Researcher: A proline at the start of a helix, between an arginine and an isoleucine, marks the site on our target, an ACB domain-containing protein from Trypanosomatidae.

The target sequence is: MMSKEENHVPSDEFEHYEKFIGDKKTRPNMSLQQKIEIYGLWCVAVRGKCTQPKPSRLRPIVYGKWLAWKKYEHLDKDKARKMFVEHAKKILGKSKL

The starting minibinder, 63 residues long, is: MSIDEITARVVQEMRDHAEFYNDEADARREGRVLIRWFLREGGYDEITDELVERILERVMKAA

A model of the two together, with the target as the first chain:
């Protein structure tokens, strides 16, 4: 049985890293801060400007996700996609070392 | 906010986002972040590593 019927046909680098980071089997260990930051870039890359209201500080993971989305909302989608890929590469240790 | 309430809120937050953590070491590291967050929200002025670790052990035992 093949599970490749999902939309796993990346047309660019963004989709490749999106799937790699999103899959528990392939994603690297990331701090909460790293997860939240890359989530914010992803939100702008896919959705654009933040459309959700400020959540309660008593929901810190939701609040942190919202803050990260707000932080990057000024970026256009293409720039957010490139920054997402750059951050994903850094986290995965894709340095020249 | 009491230490007991902080503990309960951290446990709840971690359960609500269980997919966020790869393993126990990851959960412990991020649990410390959440503990410090709730201590600050509760108005604690002096947040020591010893206090954080004591709460973390309660969190991990309950989780």
């Amino acid at each position: 049985m093949m599970s490749k019927e999902e939309n796993h046909v990346p047309s660019d680098e963004f989709e490749h890293y999106e799937k790699f980071i999103g899959d528990k089997k392939t994603r690297p260990n990331m701090s909460l801060q790293q997860k939240i930051e890359i989530y914010g870039l992803w939100c702008v890359a896919v959705r654009g400007k933040c459309t959700q209201p400020k959540p309660s500080r008593l929901r810190p993971i939701v609040y942190g996700k919202w803050l990260a989305w707000k932080k990057y909302e000024h970026l256009d989608k293409d720039k957010a996609r490139k920054m997402f890929v750059e951050h994903a590469k850094k986290i995965l240790g894709k340095s020249k070392l | 906010m009491s230490i007991d309430e902080i503990t309960a809120r951290v446990v709840q937050e971690m359960r609500d986002h269980a997919e966020f953590y790869n393993d126990e070491a990851d959960a412990r590291r991020e649990g410390r972040v959440l503990i410090r967050w709730f201590l600050r929200e509760g108005g604690y002025d002096e947040i020591t590593d010893e206090l954080v670790e004591r709460i973390l052990e309660r969190v991990m035992k309950a989780a």

Modeller: Every structure and every effect on binding here is a computed judgement of a predicted interface, not a measurement.

Researcher: We start with E to I at position 13, in the binder's first helix. E13 rests against target R59, P60 and I61 and hydrogen-bonds to the I61 backbone. I'm curious whether this mutation leaves the target more firmly bound.

Modeller: No, far less firmly, by prediction. The variant has no reliable placement, so its contacts can't be read. Isoleucine cannot make that side-chain hydrogen bond, which may explain the loss. The starting design remains the incumbent, our best so far.

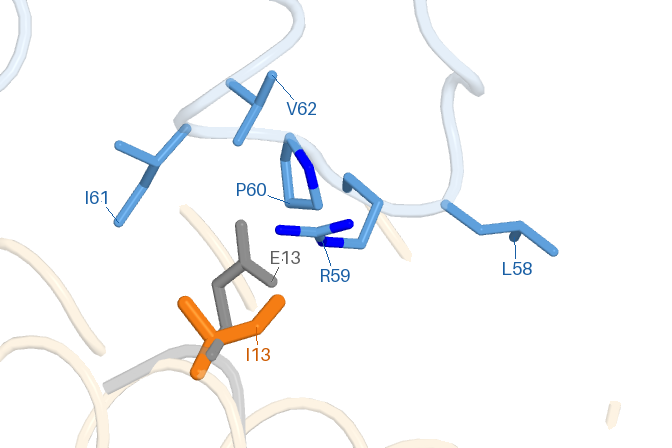
E to I at position 13, overlaid on the earlier pose near target R59, P60 and I61, with the old side chain gray, the new one orange and target residues blue. The close-ups each come from a single predicted structure, whose polar contacts are dashed; the text follows the consensus of the predictions, so the two can differ.

Researcher: Binder F20, in the same helix, touches target L32, K35 and K65, and its backbone hydrogen-bonds to K35. Is binding better with F to W at position 20?

Modeller: Yes, it is predicted to be better. W20 keeps the hydrogen bond and lies against target K35, Y39 and K65. The larger ring probably covers more of the lysines' hydrocarbon stems. W20 is carried forward.

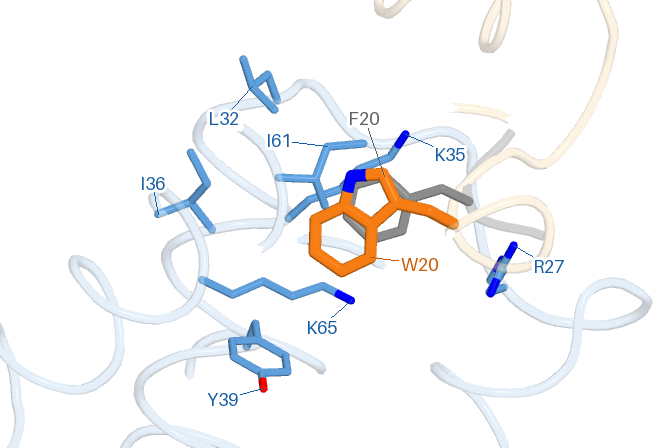
F to W at position 20, with target L32, K35, Y39 and K65.

Researcher: D23, in a binder loop, only grazes target N29. Does D to Y at position 23 strengthen binding?

Modeller: No, modelled binding gets weaker. Y23 merely brushes target R27, and hydrogen bonds disappear from the binder's Y21 backbone to target K24 and from binder N22 to target N29. The bulky ring may unsettle the loop, and D23 stays.

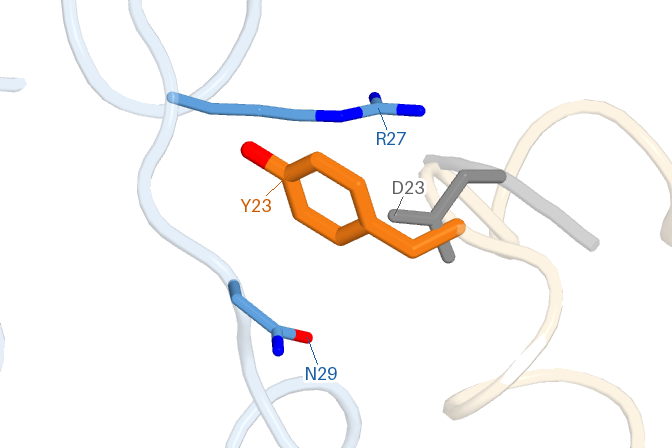
D to Y at position 23, with target R27 and N29.

Researcher: W37, in the binder's second helix, lies against target R57, P60 and Y63 and hydrogen-bonds to the R57 backbone. Would E in its place, W to E at position 37, mature affinity?

Modeller: No, it severely erodes predicted affinity, and no dependable bound arrangement emerges. Glutamate offers neither a broad ring nor a donor for the backbone carbonyl, and both probably matter.

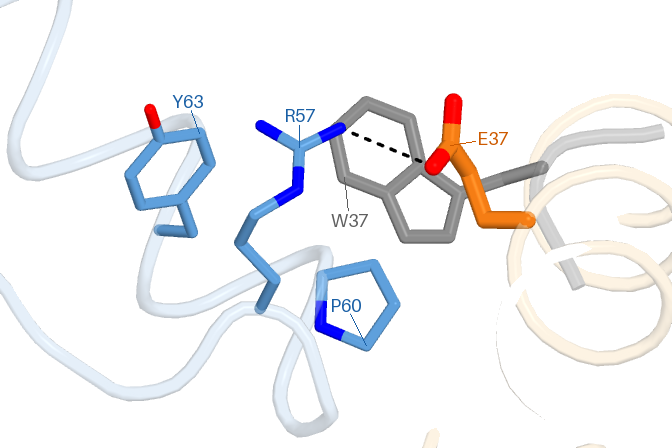
W to E at position 37, with target R57, P60 and Y63.

Researcher: Binder E19, in the first helix, hydrogen-bonds through its backbone to target R27. Assess whether E to D at position 19 gains or loses affinity.

Modeller: Likely neither; affinity is expected to hold. D19 makes the same bond, which presumably doesn't depend on side-chain length. The incumbent keeps E19.

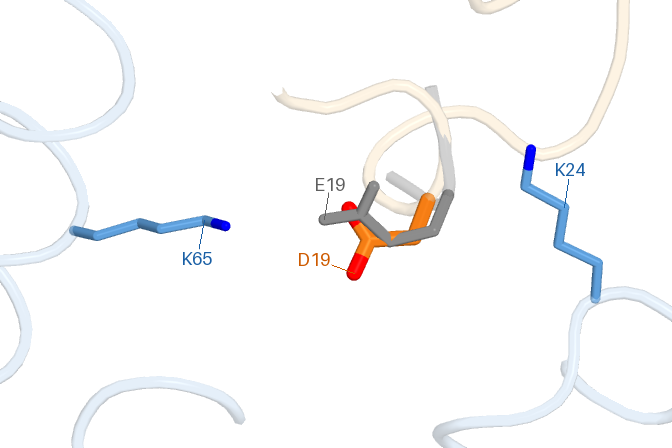
E to D at position 19, with target K24 and K65.

Researcher: R9, earlier in that binder helix, scarcely reaches target L58. Does R to Y at position 9 strengthen the binder's hold?

Modeller: No, computed binding stays roughly where it was. Y9 also just skims target L58, apparently too lightly for the ring to help. R9 stays.

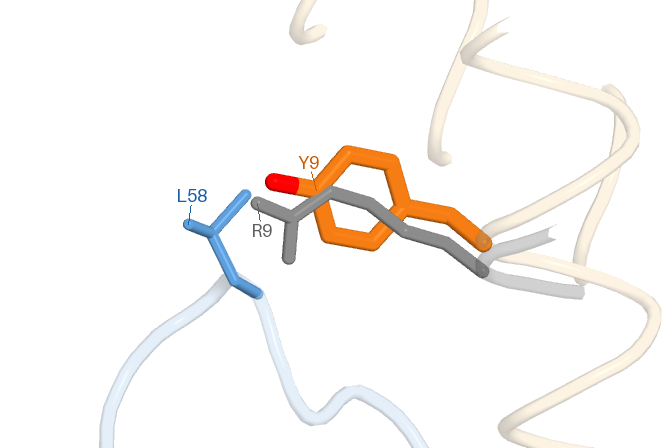
R to Y at position 9, with target L58.

Researcher: Binder K61, in the third helix, makes no lasting target contact. I'd like your view on whether K to A at position 61 holds the target more firmly than the incumbent does.

Modeller: No, just as firmly, in the prediction. Alanine doesn't engage the target either, which probably explains the tie. The mutation isn't kept.

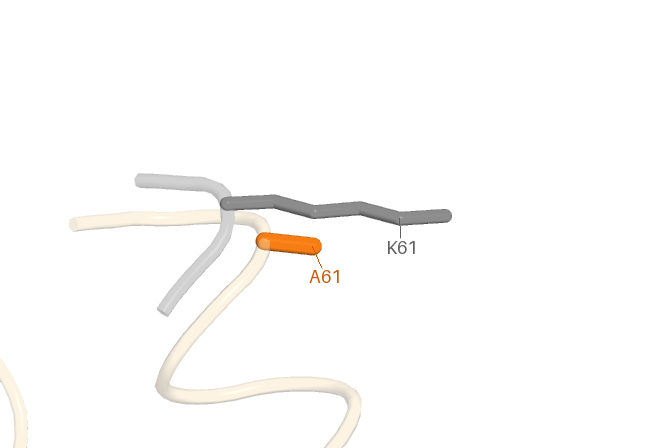
K to A at position 61, with no target residue near enough to draw.

Researcher: Back to binder W37, with its contacts to target R57, P60 and Y63. Does the design bind better with W to R at position 37?

Modeller: No, far worse, as modelled, with no trustworthy docking position. Arginine can donate hydrogen bonds, but it brings positive charge near target R57. Since both charges fare badly, losing the aromatic ring is the likelier common cause.

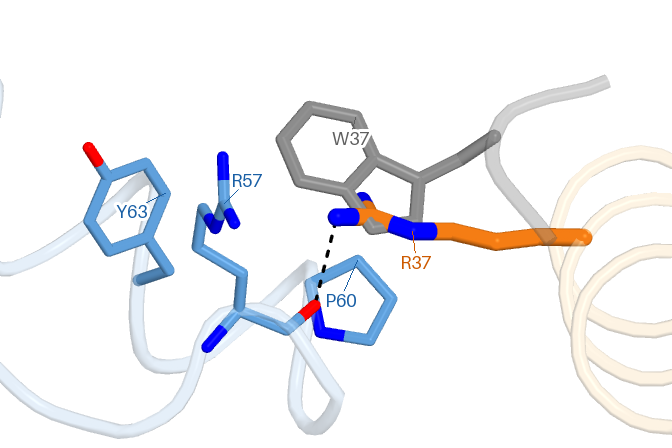
W to R at position 37, with target R57, P60 and Y63.

Researcher: Does W to Y at position 37, facing those same target residues, strengthen binding?

Modeller: No, predicted binding gets weaker, though less drastically. Y37 keeps the bond to the target's R57 backbone and still meets P60, but no longer packs against R57 or Y63. Binder V33 also loses its packing with target L32, as does binder E41 with target R57. A smaller ring seems to do only part of the job, so W37 stays.

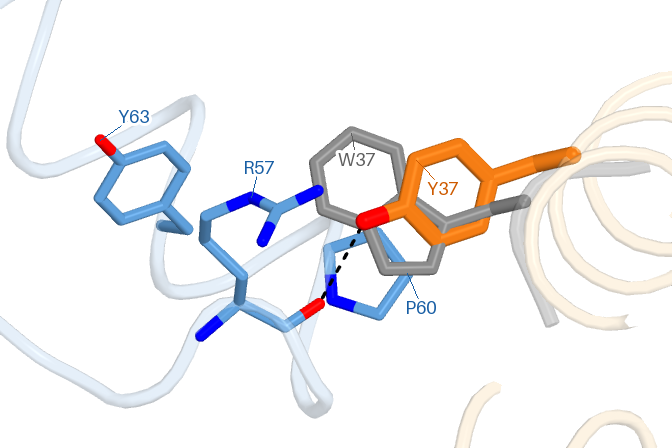
W to Y at position 37, with target R57, P60 and Y63.

Researcher: Binder H17, in the first helix, leans on target I61. Would H to Q at position 17 count as affinity maturation?

Modeller: No, it sharply erodes computed affinity. Q17 still touches target I61 and adds a hydrogen bond to K65. Binder E30 gains packing with target K35, while binder E41 loses it with target R57. These contacts don't explain so large a drop.

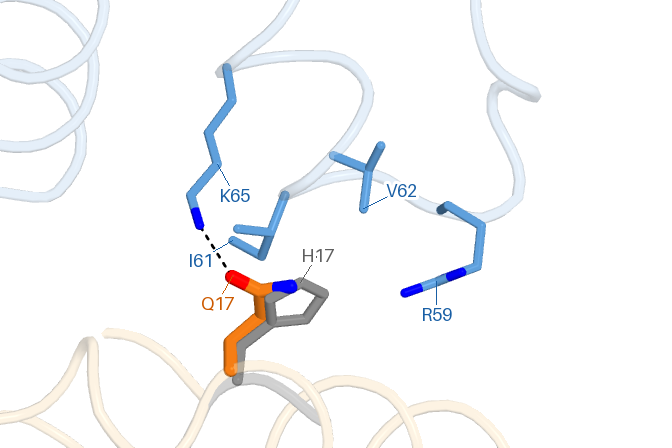
H to Q at position 17, with target I61 and K65.

Researcher: In the incumbent, E30 on the second helix forms a salt bridge with target K35. Is E to D at position 30 likely to gain or lose affinity?

Modeller: It is predicted to gain. D30 keeps the salt bridge, and also nestles against target L32 and hydrogen-bonds to its backbone. The shorter side chain seems to place the carboxylate where it can serve both partners. D30 joins W20 in the incumbent.

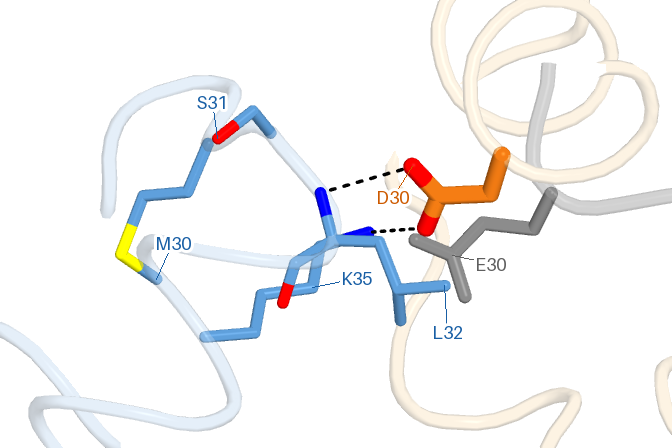
E to D at position 30, with target S31, L32 and K35.

Researcher: D45, in a binder loop, has no consistent contact with the target. Does D to K at position 45 tighten the hold?

Modeller: No, modelled binding stays about where it was. K45 finds no partner either, so the charge reversal is probably too remote to matter. D45 remains.

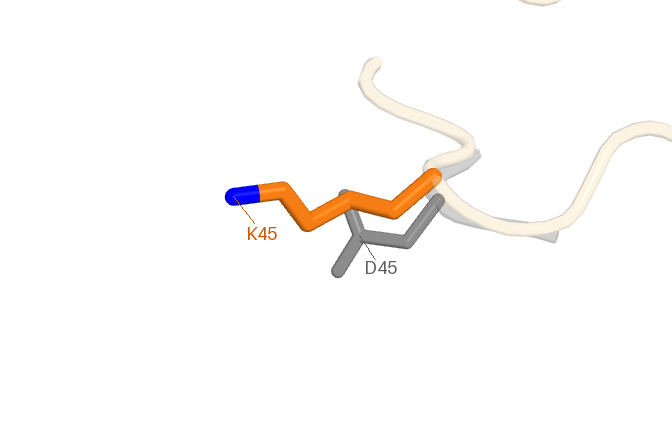
D to K at position 45, with no target residue close enough to show.

Researcher: This round repeats K to A at position 61, where the binder's lysine still has no stable target contact. I'm curious whether it leaves the target more firmly bound than the present incumbent does.

Modeller: No, just as firmly, by prediction. Alanine again stays off the interface, and the incumbent is unchanged.

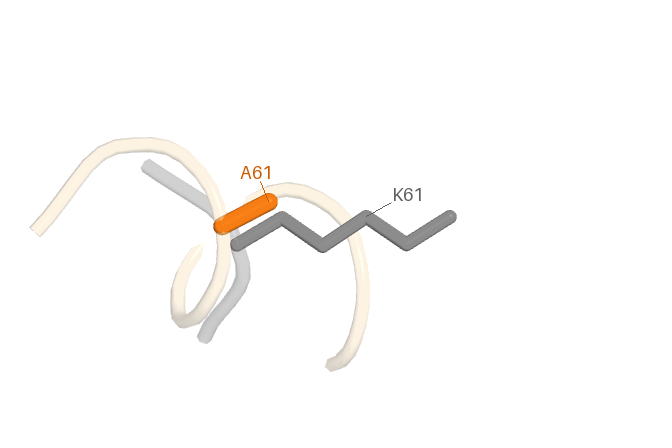
K to A at position 61, with no target residue within drawing range.

Researcher: Binder H17 still sits against target I61. Is binding better with H to F at position 17?

Modeller: No, it is predicted to be worse. F17 touches target L32, K35 and I61, but binder W20 gives up target L32, I36 and its backbone bond to K35, while picking up M30. The phenyl ring may compete with its neighbour for the same surface.

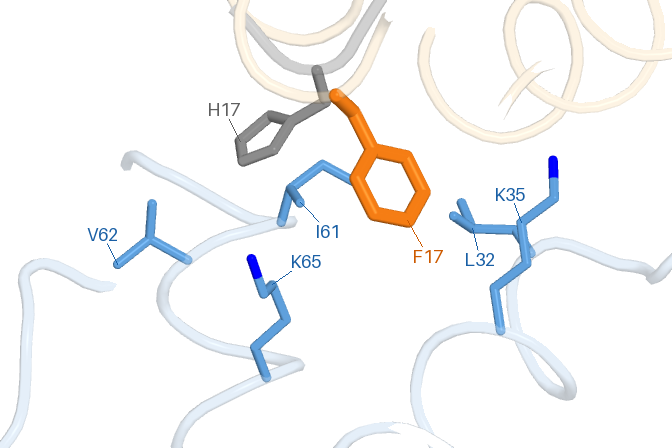
H to F at position 17, with target L32, K35, I61 and K65.

Researcher: Binder E13 spans target R59, P60 and I61 and bonds to the I61 backbone. Does E to V at position 13 strengthen binding?

Modeller: No, computed binding gets much weaker. V13 touches target P60 and I61 but loses R59 and the hydrogen bond. Together with isoleucine, this suggests that a branched hydrophobic side chain can't replace glutamate's reach and polar tip.

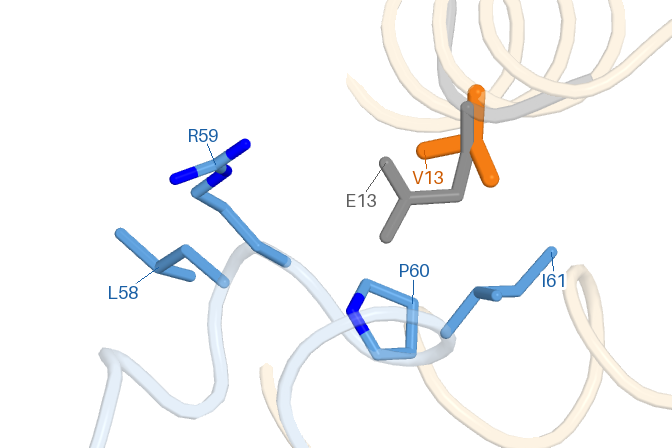
E to V at position 13, with target R59, P60 and I61.

Researcher: Would H to E at position 17, replacing the ring that rests on target I61, mature affinity?

Modeller: No, predicted affinity erodes heavily. E17 retains target I61 and forms a salt bridge with K65, while binder E41 stops packing against target R57. Glutamine and glutamate both reach that lysine yet cost more than phenylalanine, so a compact, polar ring may be what suits this spot. H17 stays.

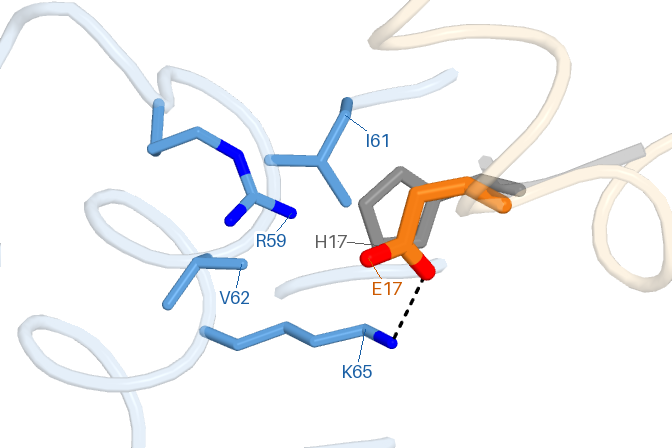
H to E at position 17, with target I61 and K65.

Researcher: This round pairs F to L at position 38 with A to L at position 63. Binder F38, in the second helix, contacts target L58 and P60, while A63, at the binder's end, has no regular partner. Assess whether the variant gains or loses affinity.

Modeller: It is expected to gain. L38 keeps both contacts, L63 stays clear of the interface, and binder M1, R9 and E41 now settle against target L58. The smaller side chain at 38 may allow a closer approach, but neither mutation appears alone, so neither can take the credit. Both are carried forward.

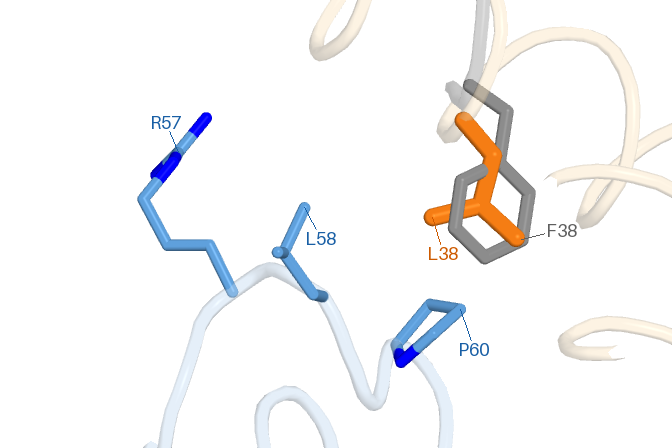
F to L at position 38, with target R57, L58 and P60.

Researcher: Binder D30 touches target L32, bonds to its backbone and pairs with the charge of target K35. Does D to F at position 30 strengthen the hold?

Modeller: No, modelled binding gets far weaker. F30 meets target L32 and I61 but makes neither polar link. Hydrogen bonds also vanish from binder H17 to target K65, from the binder's Y21 backbone to target K24, and from binder R29 to the target's M30 backbone. The small acid probably helps align a wider network, and D30 stays.

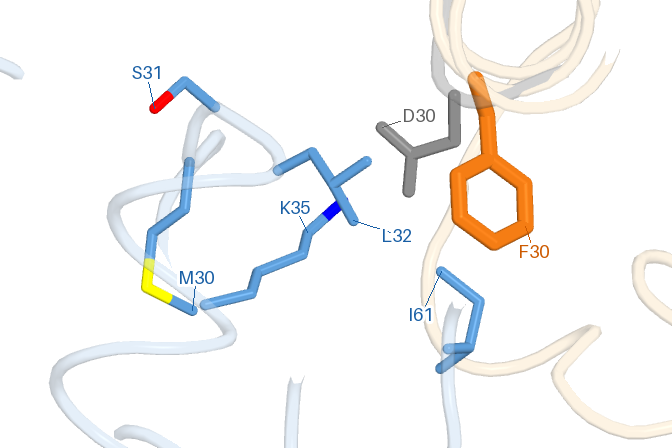
D to F at position 30, with target M30, L32, K35 and I61.

Researcher: Which design is best overall?

Modeller: The one carrying W20, D30, L38 and L63. It is predicted to bind far better than the start, and its interface is modelled with confidence.

Its sequence is: MSIDEITARVVQEMRDHAEWYNDEADARRDGRVLIRWLLREGGYDEITDELVERILERVMKAL

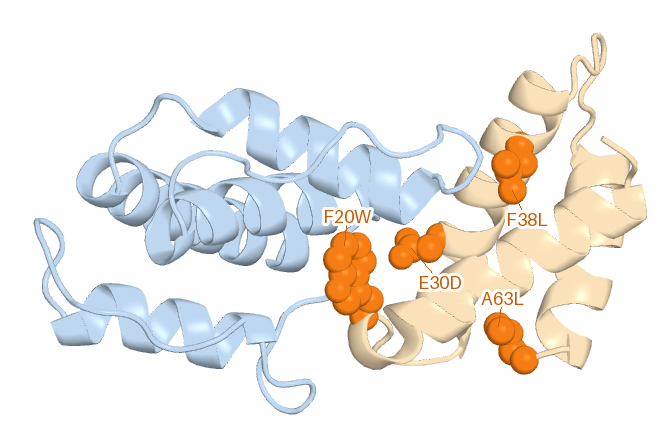
The whole final complex, with the target pale blue, the binder pale orange and side chains that differ from the start as orange spheres.

Researcher: What does this target want from a binder?

Modeller: Around target P60, the predictions favor hydrophobic packing anchored by hydrogen bonds to the target's backbone. That means tryptophan at binder position 37, glutamate at 13 and histidine at 17. Binder L34 and L38 add nonpolar cover, though the gain with L38 is seen only alongside L63, and binder E41 pairs with target R57.

Around target L32 and K35, they favor a large aromatic ring at binder position 20 and a short acid at 30, with the loop between them keeping its hydrogen bonds to target K24, R27 and N29.

They argue against hydrophobic replacements for the binder's acids at 13 and 30, a charge or smaller ring at 37, and tyrosine at 23. Glutamine, glutamate and phenylalanine at 17 all lower predicted affinity despite making new contacts. The mutations tried at binder positions 9, 19, 45 and 61 leave it about the same.